# Reading an Antibody Interface on a Transthyretin-like Protein

The starting design is an antibody Fv that lies, mostly by its light chain, across the strands of a transthyretin-like family protein from Cylicocyclus nassatus. Every structure and binding outcome here is computed, not measured.

Target: MLYFVLFTALIVSAGSHKITVKGKFHCGKSSNATVFMELSEKDVFVEDLLNWKLVSANGEFEIHGEDDEYFSIQPYLRIRHNCNEEQMEQFYDFGRRKGEEVVDMGDIELQREYQ

Starting design: VH: EVQLLESGGGLVQPGGSLRLSCAVSGITVSNSNINWVRQAPGKGLEWIGIIRNNGGTYYATWAKGRFTISRDNSKNTVYLQMNSLRAEDTAVYYCARPVRDEYVMEGLALWGQGTLVTVSS VL: DIQMTQSPSSVSASVGDRVTITCQSSPSSNKVVYSWYQQKPGKAPKLLIYEVITLQSGVPSRFSGSGSGTDFTLTISSLQPEDFATYYCGGDDRSRRTGTFGGGTKVEIK

Co-folded model of the target and the binder:
């Protein structure tokens, strides 16, 4: 069984995709720790930076990103911080998204997990 | 341990060409982003370009057309081909590697010792 | 290519002084990430700070980075004899996949 490749005549144009990621960081040990946030999207060949931001490790955050892609974007957030006086790194993958999306991460505890 | 070592510098006449080498040891060059940076005597740092782990190359606007970065995986070596050289290309040339291989030049953590290129009549 | 404006071009300071160096990209972009380098005469540059605030391994805690909006800074909280050097900011333009450096700041003994 052979399906025709009529889809080769279909023009696919890039669309604007926007993501807002928000939440609240908690670092009960130190109120002056800082978080480096890097909002990126995965590409087949390269990873693209959408935005970066410095925020308090105790407080609300909001970071915005936008990219032009054909169908969707694959956003993820990388953070680095020293909440426990030691550099730590965490990743949050939001999966495929399209159009204008808001991701509310809620409350995020930055203290080191033991166990 | 990862090391970078530049070679191939020397004296060249204006309009001439020269190929620099960046020998990479301790890692496989095809897993690395390697940058070229130069510094004229008494001047600041100037970014030239990059070859990425996937083989893609990107250049500063001033370097496009005259400078070409390439790689030989069998020799674990990156090259900088410089053409139509002028007096202002006189500099120490460095190769350098970022802290993360998925980055372009985010935080160049590892540098070679540099090789001097002098363009003079 | 983006341009990095670094100031001051030089500073005279004494051991124990607080030194602040500023760098600004033009045009501004949320897709450029910043780093700081130290260079002594006859040596290759040494990475101090990447990702705006992250100290490279082995760099003393008297060095710190910060940034807000259009400006970012390197601060040396208490200058030591080994800190007399030239400092450069670097920008990683993730959208163009290119890099650039500021013009440098020479920190000299008063």
């Amino acid at each position: 069984m052979l399906y025709f490749v009529l889809f080769t005549a279909l023009i696919v144009s890039a669309g604007s995709h926007k993501i807002t990621v928000k939440g609240k960081f908690h670092c009960g040990k130190s109120s002056n720790a800082t978080v480096f946030m890097e909002l990126s999207e995965k590409d087949v060949f390269v990873e693209d930076l959408l935005n970066w931001k410095l925020v308090s490790a105790n407080g609300e955050f909001e970071i915005h990103g936008e990219d032009d892609e054909y169908f969707s974007i694959q956003p993820y957030l990388r953070i680095r911080h020293n909440c426990n006086e030691e550099q730590m790194e965490q990743f949050y993958d939001f999966g495929r998204r399209k159009g204008e999306e808001v991701v509310d991460m809620g409350d995020i505890e930055l203290q080191r997990e033991y166990q | 341990e990862v090391q970078l070592l530049e070679s191939g510098g020397g004296l060249v006449q204006p309009g001439g060409s020269l190929r620099l080498s960046c020998a990479v040891s301790g890692i496989t060059v095809s897993n690395s982003n390697i940058n070229w940076v130069r510094q004229a005597p008494g001047k600041g740092l100037e970014w030239i370009g990059i070859i990425r782990n996937n083989g893609g190359t990107y250049y500063a606007t001033w370097a496009k057309g005259r400078f070409t970065i390439s790689r030989d995986n069998s020799k674990n070596t990156v090259y900088l081909q410089m053409n139509s050289l002028r007096a202002e290309d006189t500099a120490v040339y460095y190769c350098a590697r970022p802290v993360r291989d998925e980055y372009v030049m985010e935080g160049l953590a590892l540098w070679g010792q540099g090789t001097l290129v002098t363009v003079s009549s | 290519d983006i341009q990095m404006t670094q100031s001051p071009s030089s500073v005279s300071a004494s051991v124990g002084d607080r030194v602040t160096i500023t760098c600004q990209s033009s045009p501004s972009s949320n897709k450029v990430v910043y780093s700081w380098y130290q260079q002594k005469p006859g040596k290759a540059p040494k990475l101090l700070i990447y990702e705006v605030i992250t100290l490279q391994s082995g760099v003393p805690s008297r060095f710190s980075g910060s940034g807000s909006g259009t400006d970012f800074t390197l601060t040396i909280s208490s200058l030591q004899p080994e800190d007399f050097a030239t400092y450069y900011c670097g920008g990683d333009d993730r959208s163009r996949r290119t890099g650039t450096f500021g013009g440098g700041t020479k920190v000299e003994i008063k």

Numbering is sequential along each chain. Binder residues are marked heavy or light; unmarked residues are the target's.

CDR-L1 and CDR-L2 cover a hydrophobic patch formed by F36, L49, W52 and L54. Beside it, light E51 pairs with R78 and R80. Light R94, light R97 and heavy R100 form salt bridges with E38, D48 and E89, respectively.

## The aromatic patch and neighbouring arginines

Round 1. Should we worry about light V33L/Y50H? The valine rests on F36 and W52, while the tyrosine only grazes R80.

Result: Yes, binding is predicted to worsen. Leucine also reaches L49 and histidine still grazes R80, but light R94 loses its bridge to E38. The larger leucine may crowd its neighbours.

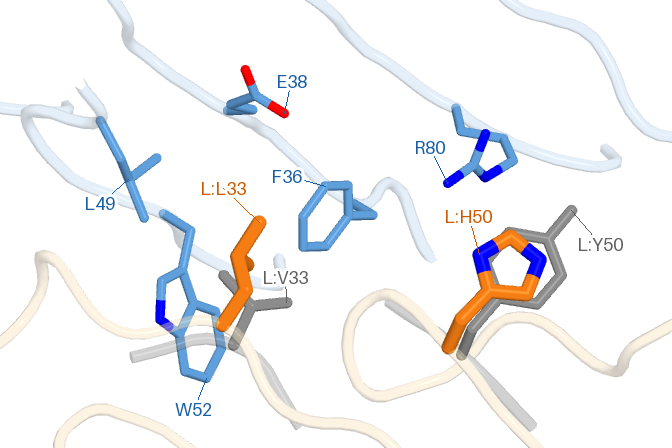
Light V33L/Y50H near F36, L49, W52 and R80, with old side chains gray, new ones orange and target residues blue. These views use one predicted model apiece and draw its polar contacts as dashes; some don't hold up in repeat predictions, and the text doesn't count them.

Round 2. A colleague thinks light Y50E/E51D has poorer predicted binding than the starting design. Is that true? The tyrosine hardly meets R80; the glutamate touches F36 and bridges R78 and R80.

Result: No, it is predicted to bind more strongly, and becomes the current lead. Light E50 gains a salt bridge to R80, and light D51 keeps the existing bridges. Extra negative charge plausibly suits these arginines.

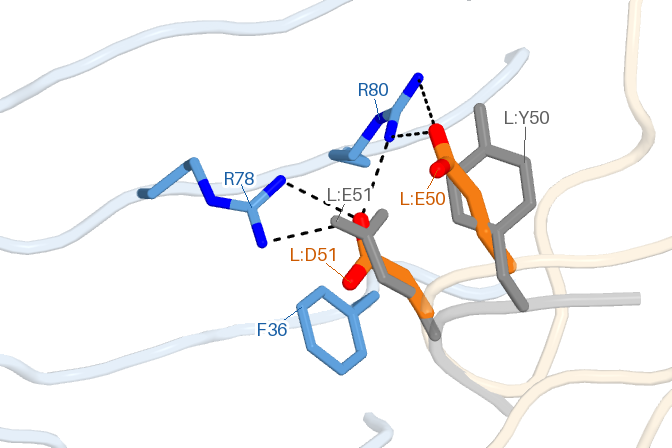
Light Y50E/E51D with F36, R78 and R80.

Round 3. Would heavy Y103N with light Y34F/T54S hurt the predicted grip? In the current lead, heavy Y103 touches E47 and F91, light Y34 touches W52, and light T54 touches R80 and Q87.

Result: No, predicted binding holds steady, and the lead stays. Asparagine makes no lasting contact, phenylalanine keeps W52, and serine hydrogen-bonds to Q87. The tyrosine hydroxyls seem dispensable, unless gains mask losses.

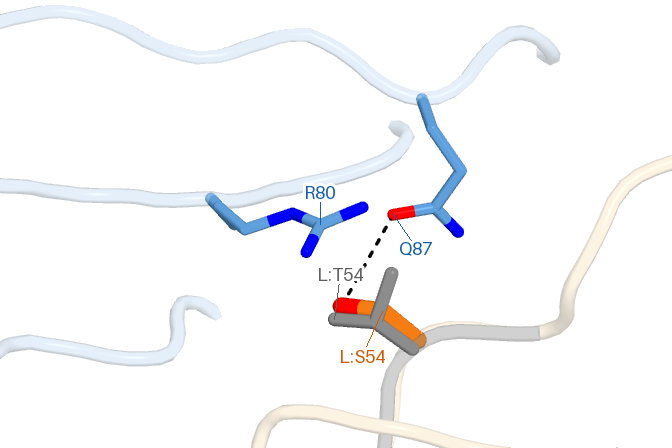
Light T54S with R80 and Q87.

Round 4. Which is predicted to bind more strongly, the current lead or heavy N54Q with light T54E? The asparagine hydrogen-bonds to the F45 backbone; the threonine lies against R80 and Q87.

Result: The lead, by a wide predicted margin. Glutamine loses the backbone bond, and glutamate hydrogen-bonds to Q87 but forms no salt bridge with R80. Adding another acid without a charge partner may be costly.

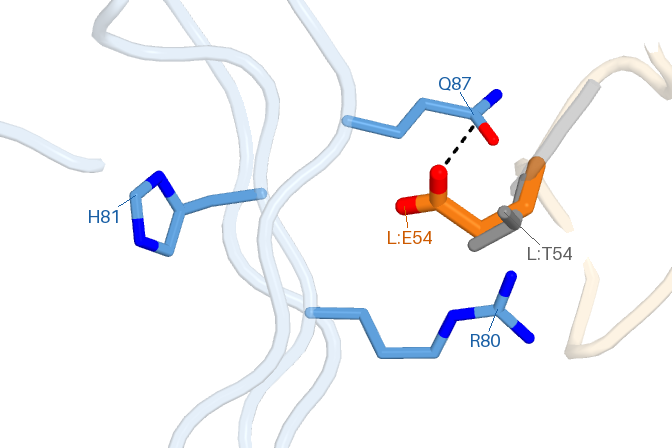
Light T54E with R80, H81 and Q87.

Round 5. What does heavy E106G with light N30S/D51E do? Heavy E106 has no stable contact, light N30 hydrogen-bonds to N51, and light D51 meets F36, R78 and R80.

Result: It loosens the modelled interaction. Serine trades N51 for a backbone bond to W52. Glutamate keeps the bridges but packs less against R80, so the shorter acid may fit better.

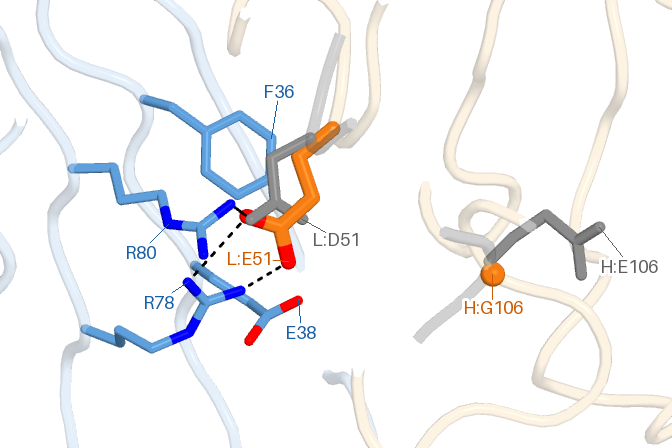
Light D51E and heavy E106G, with F36, E38, R78 and R80.

## CDR-L1 and the CDR3 loops

Round 6. Would light V33D/R97Y be expected to bind less well than the current lead? The valine sits on F36 and W52; the arginine touches V46 and pairs with D48.

Result: Yes, far less well in the prediction, which finds no reliable pose. Putting charge against aromatic rings and removing a salt bridge could each contribute.

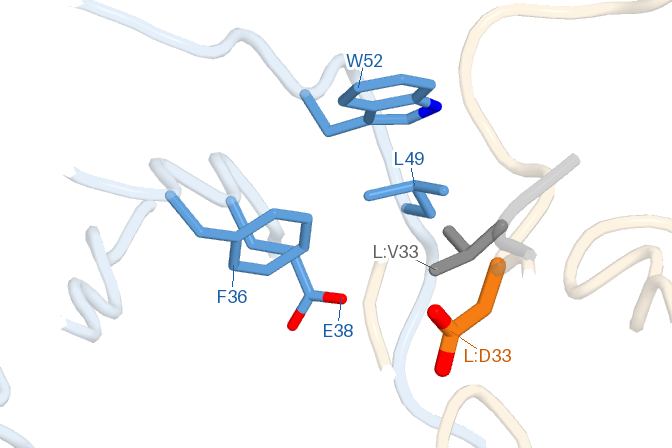
Light V33D laid onto the earlier pose, with F36, E38, L49 and W52.

Round 7. Might light N30W/K31I damage predicted binding? The asparagine bonds to N51, and the lysine lies along L49 and L50.

Result: Yes, predicted binding falls. Tryptophan finds no steady partner, and isoleucine keeps only L49. This edge may reward hydrogen bonding and reach over hydrophobic bulk.

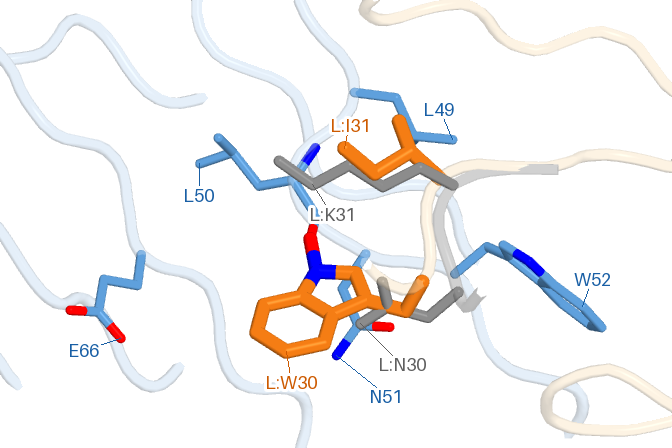
Light N30W/K31I with L49, L50, N51, W52 and E66.

Round 8. Is a colleague right to expect weaker predicted binding from heavy M105I with light Y34Q? The methionine makes no steady contact, and the tyrosine rests on W52.

Result: No, computed binding strengthens, and this becomes the current lead. Neither new residue holds a contact, although heavy R100 now packs against R78. The contacts leave the gain unexplained.

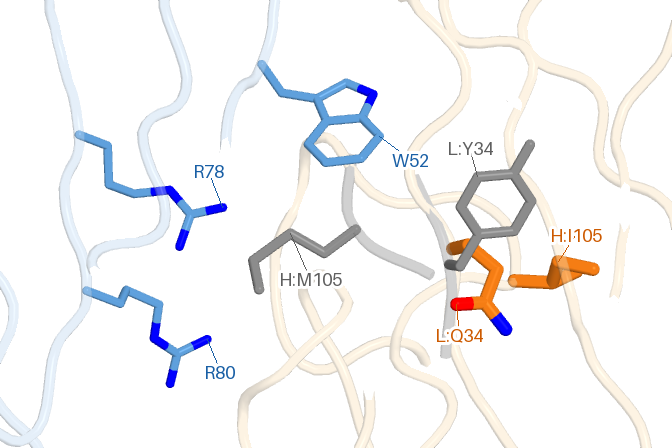
Light Y34Q and heavy M105I, with W52, R78 and R80.

Round 9. Would heavy R100K with light I53K hurt the modelled grip? The arginine lies on R78 and bridges E89; the isoleucine touches T34, F36 and L54.

Result: Yes, predicted binding weakens sharply, with no dependable pose. Lysine preserves the heavy-chain charge, but on the light chain it puts charge into a hydrophobic site, a plausible culprit.

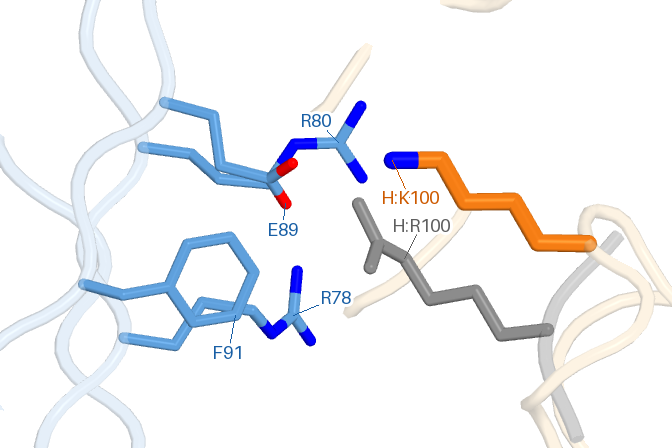
Heavy R100K laid onto the earlier pose, with R78, R80, E89 and F91.

## Along CDR-L2

Round 10. Which ranks higher, light V52R/R94G or the current lead? The valine covers F36 and W52; the arginine pairs with E38 and touches L49.

Result: The lead is predicted to bind far more strongly, and the variant's placement is uncertain. It probably disrupts both aromatic packing and a charge pair.

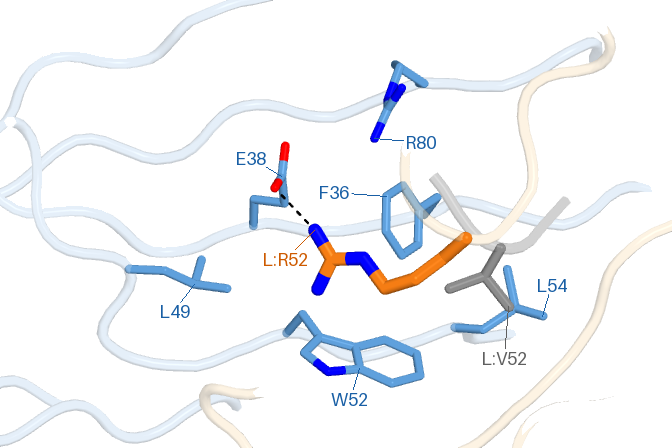
Light V52R with F36, E38, L49, W52 and L54.

Round 11. What does heavy R100W with light V52F do? The arginine bridges E89, and the valine lies on F36 and W52.

Result: The predicted interaction loosens. Tryptophan touches E89 but cannot form a salt bridge. Phenylalanine adds L54, yet light V33 loses W52, suggesting that bulk displaces a neighbour.

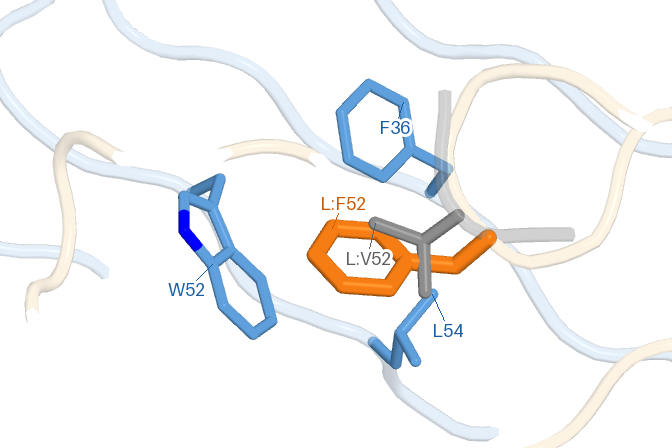
Light V52F with F36, W52 and L54.

Round 12. Would light V33A/I53V be expected to bind less well? Between them, the existing side chains cover T34, F36, W52 and L54.

Result: Yes, much less well by prediction, and no pose is trustworthy. Shrinking both probably leaves the hydrophobic patch underfilled.

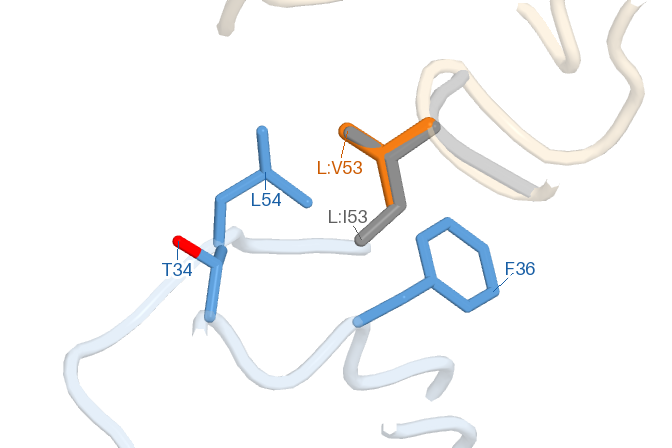
Light I53V laid onto the earlier pose, with T34, F36 and L54.

Round 13. Should light Q34Y/T54W/L55M worry us? The glutamine and leucine lack steady contacts, while the threonine touches R80 and Q87.

Result: No, it should enhance predicted binding, and it becomes the current lead. Tyrosine regains W52, tryptophan extends to M88, and methionine makes a backbone hydrogen bond with Q87. Broader coverage may explain the gain, though credit cannot be divided.

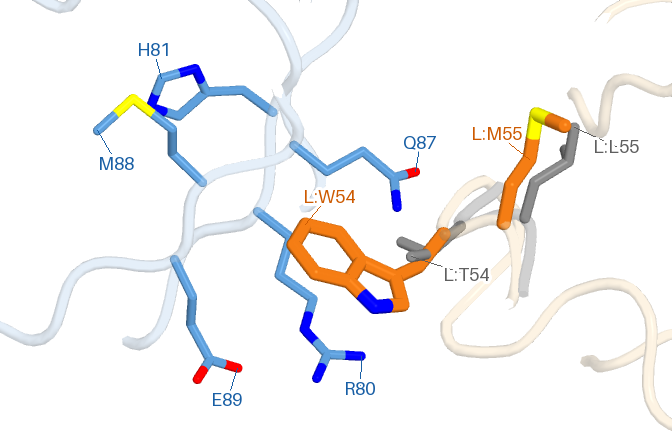
Light T54W/L55M with R80, Q87, M88 and E89.

Round 14. Is light N30S/W54T predicted to bind more poorly, as a colleague suspects? The asparagine holds N51, and the tryptophan spans R80, Q87 and M88.

Result: Yes, the prediction agrees. Serine loses N51, threonine misses M88, and light M55 loses its bond to Q87. The large ring may help seat the loop, but the serine could also be responsible.

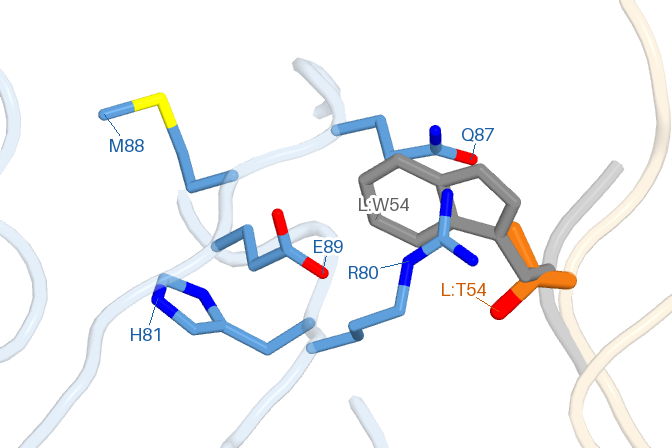
Light W54T with R80, Q87, M88 and E89.

## Around F36 and E38

Round 15. Would light D51Y/R94W hurt the computed grip? The aspartate pairs with R78 and R80, and the arginine with E38.

Result: Yes, modelled binding weakens greatly. Tyrosine packs on F36 and hydrogen-bonds to R80, while tryptophan touches D48 and L49. Such contacts apparently cannot replace the salt bridges.

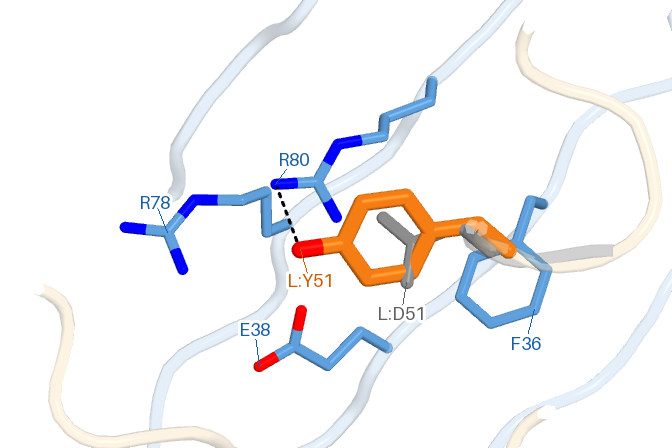
Light D51Y with F36, E38, R78 and R80.

Round 16. Which is predicted to bind better, the current lead or heavy E102G with light K31R/V52F? The glutamate sits near the like-charged E38 and E47, the lysine on L49 and L50, and the valine on F36, W52 and L54.

Result: The lead appears far stronger in the model. Glycine removes the like-charge contacts, and arginine bonds to the backbone of L49 and E66. Phenylalanine keeps the valine's partners, but light Y34 loses W52, again suggesting crowding.

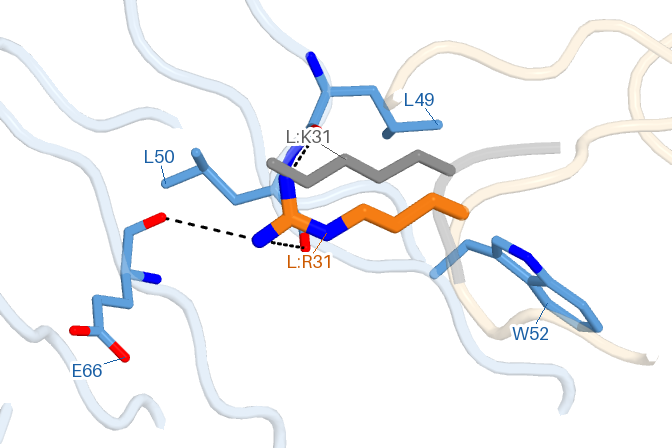
Light K31R with L49, L50, W52 and E66.

Round 17. What does heavy R52K with light V33Y do? The arginine only brushes V46; the valine rests on F36 and W52.

Result: The predicted interaction loosens greatly. Lysine has no steady contact. Tyrosine adds L49 and a hydrogen bond to E38, but light V52 loses F36, so the ring may be too large.

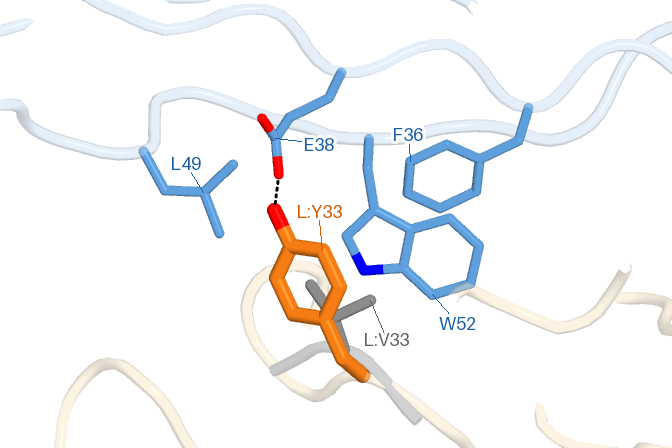
Light V33Y with F36, E38, L49 and W52.

## What this target wants

The best design comes from round 13 and is predicted to bind far better than the start, with a confidently modelled interface. It carries heavy M105I and light Y50E/E51D/T54W/L55M, with light Y34 restored.

Final design: VH: EVQLLESGGGLVQPGGSLRLSCAVSGITVSNSNINWVRQAPGKGLEWIGIIRNNGGTYYATWAKGRFTISRDNSKNTVYLQMNSLRAEDTAVYYCARPVRDEYVIEGLALWGQGTLVTVSS VL: DIQMTQSPSSVSASVGDRVTITCQSSPSSNKVVYSWYQQKPGKAPKLLIEDVIWMQSGVPSRFSGSGSGTDFTLTISSLQPEDFATYYCGGDDRSRRTGTFGGGTKVEIK

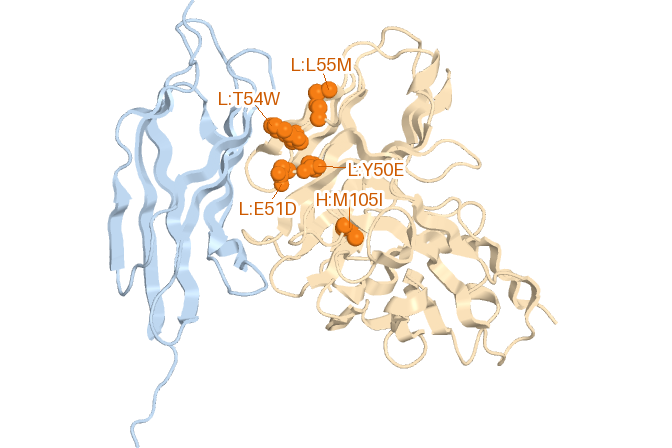
The final complex, with the target pale blue, the binder pale orange and side chains that differ from the start as orange spheres.

Because replacements came in groups, each preference is an inference. The predictions favor compact, branched hydrophobic residues at light V33, V52 and I53, covering F36, W52 and L54. They favor acids at light E50 and D51 facing the R78 and R80 pair, and arginines at light R94, light R97 and heavy R100 facing E38, D48 and E89. At the edges, they favor light N30 against N51, light K31 along L49 and L50, and a broad ring at light W54 reaching Q87 and M88.

They disfavor charging, enlarging or shrinking the side chains on the hydrophobic patch, and trading salt bridges for aromatic bulk, even when the trade adds contacts.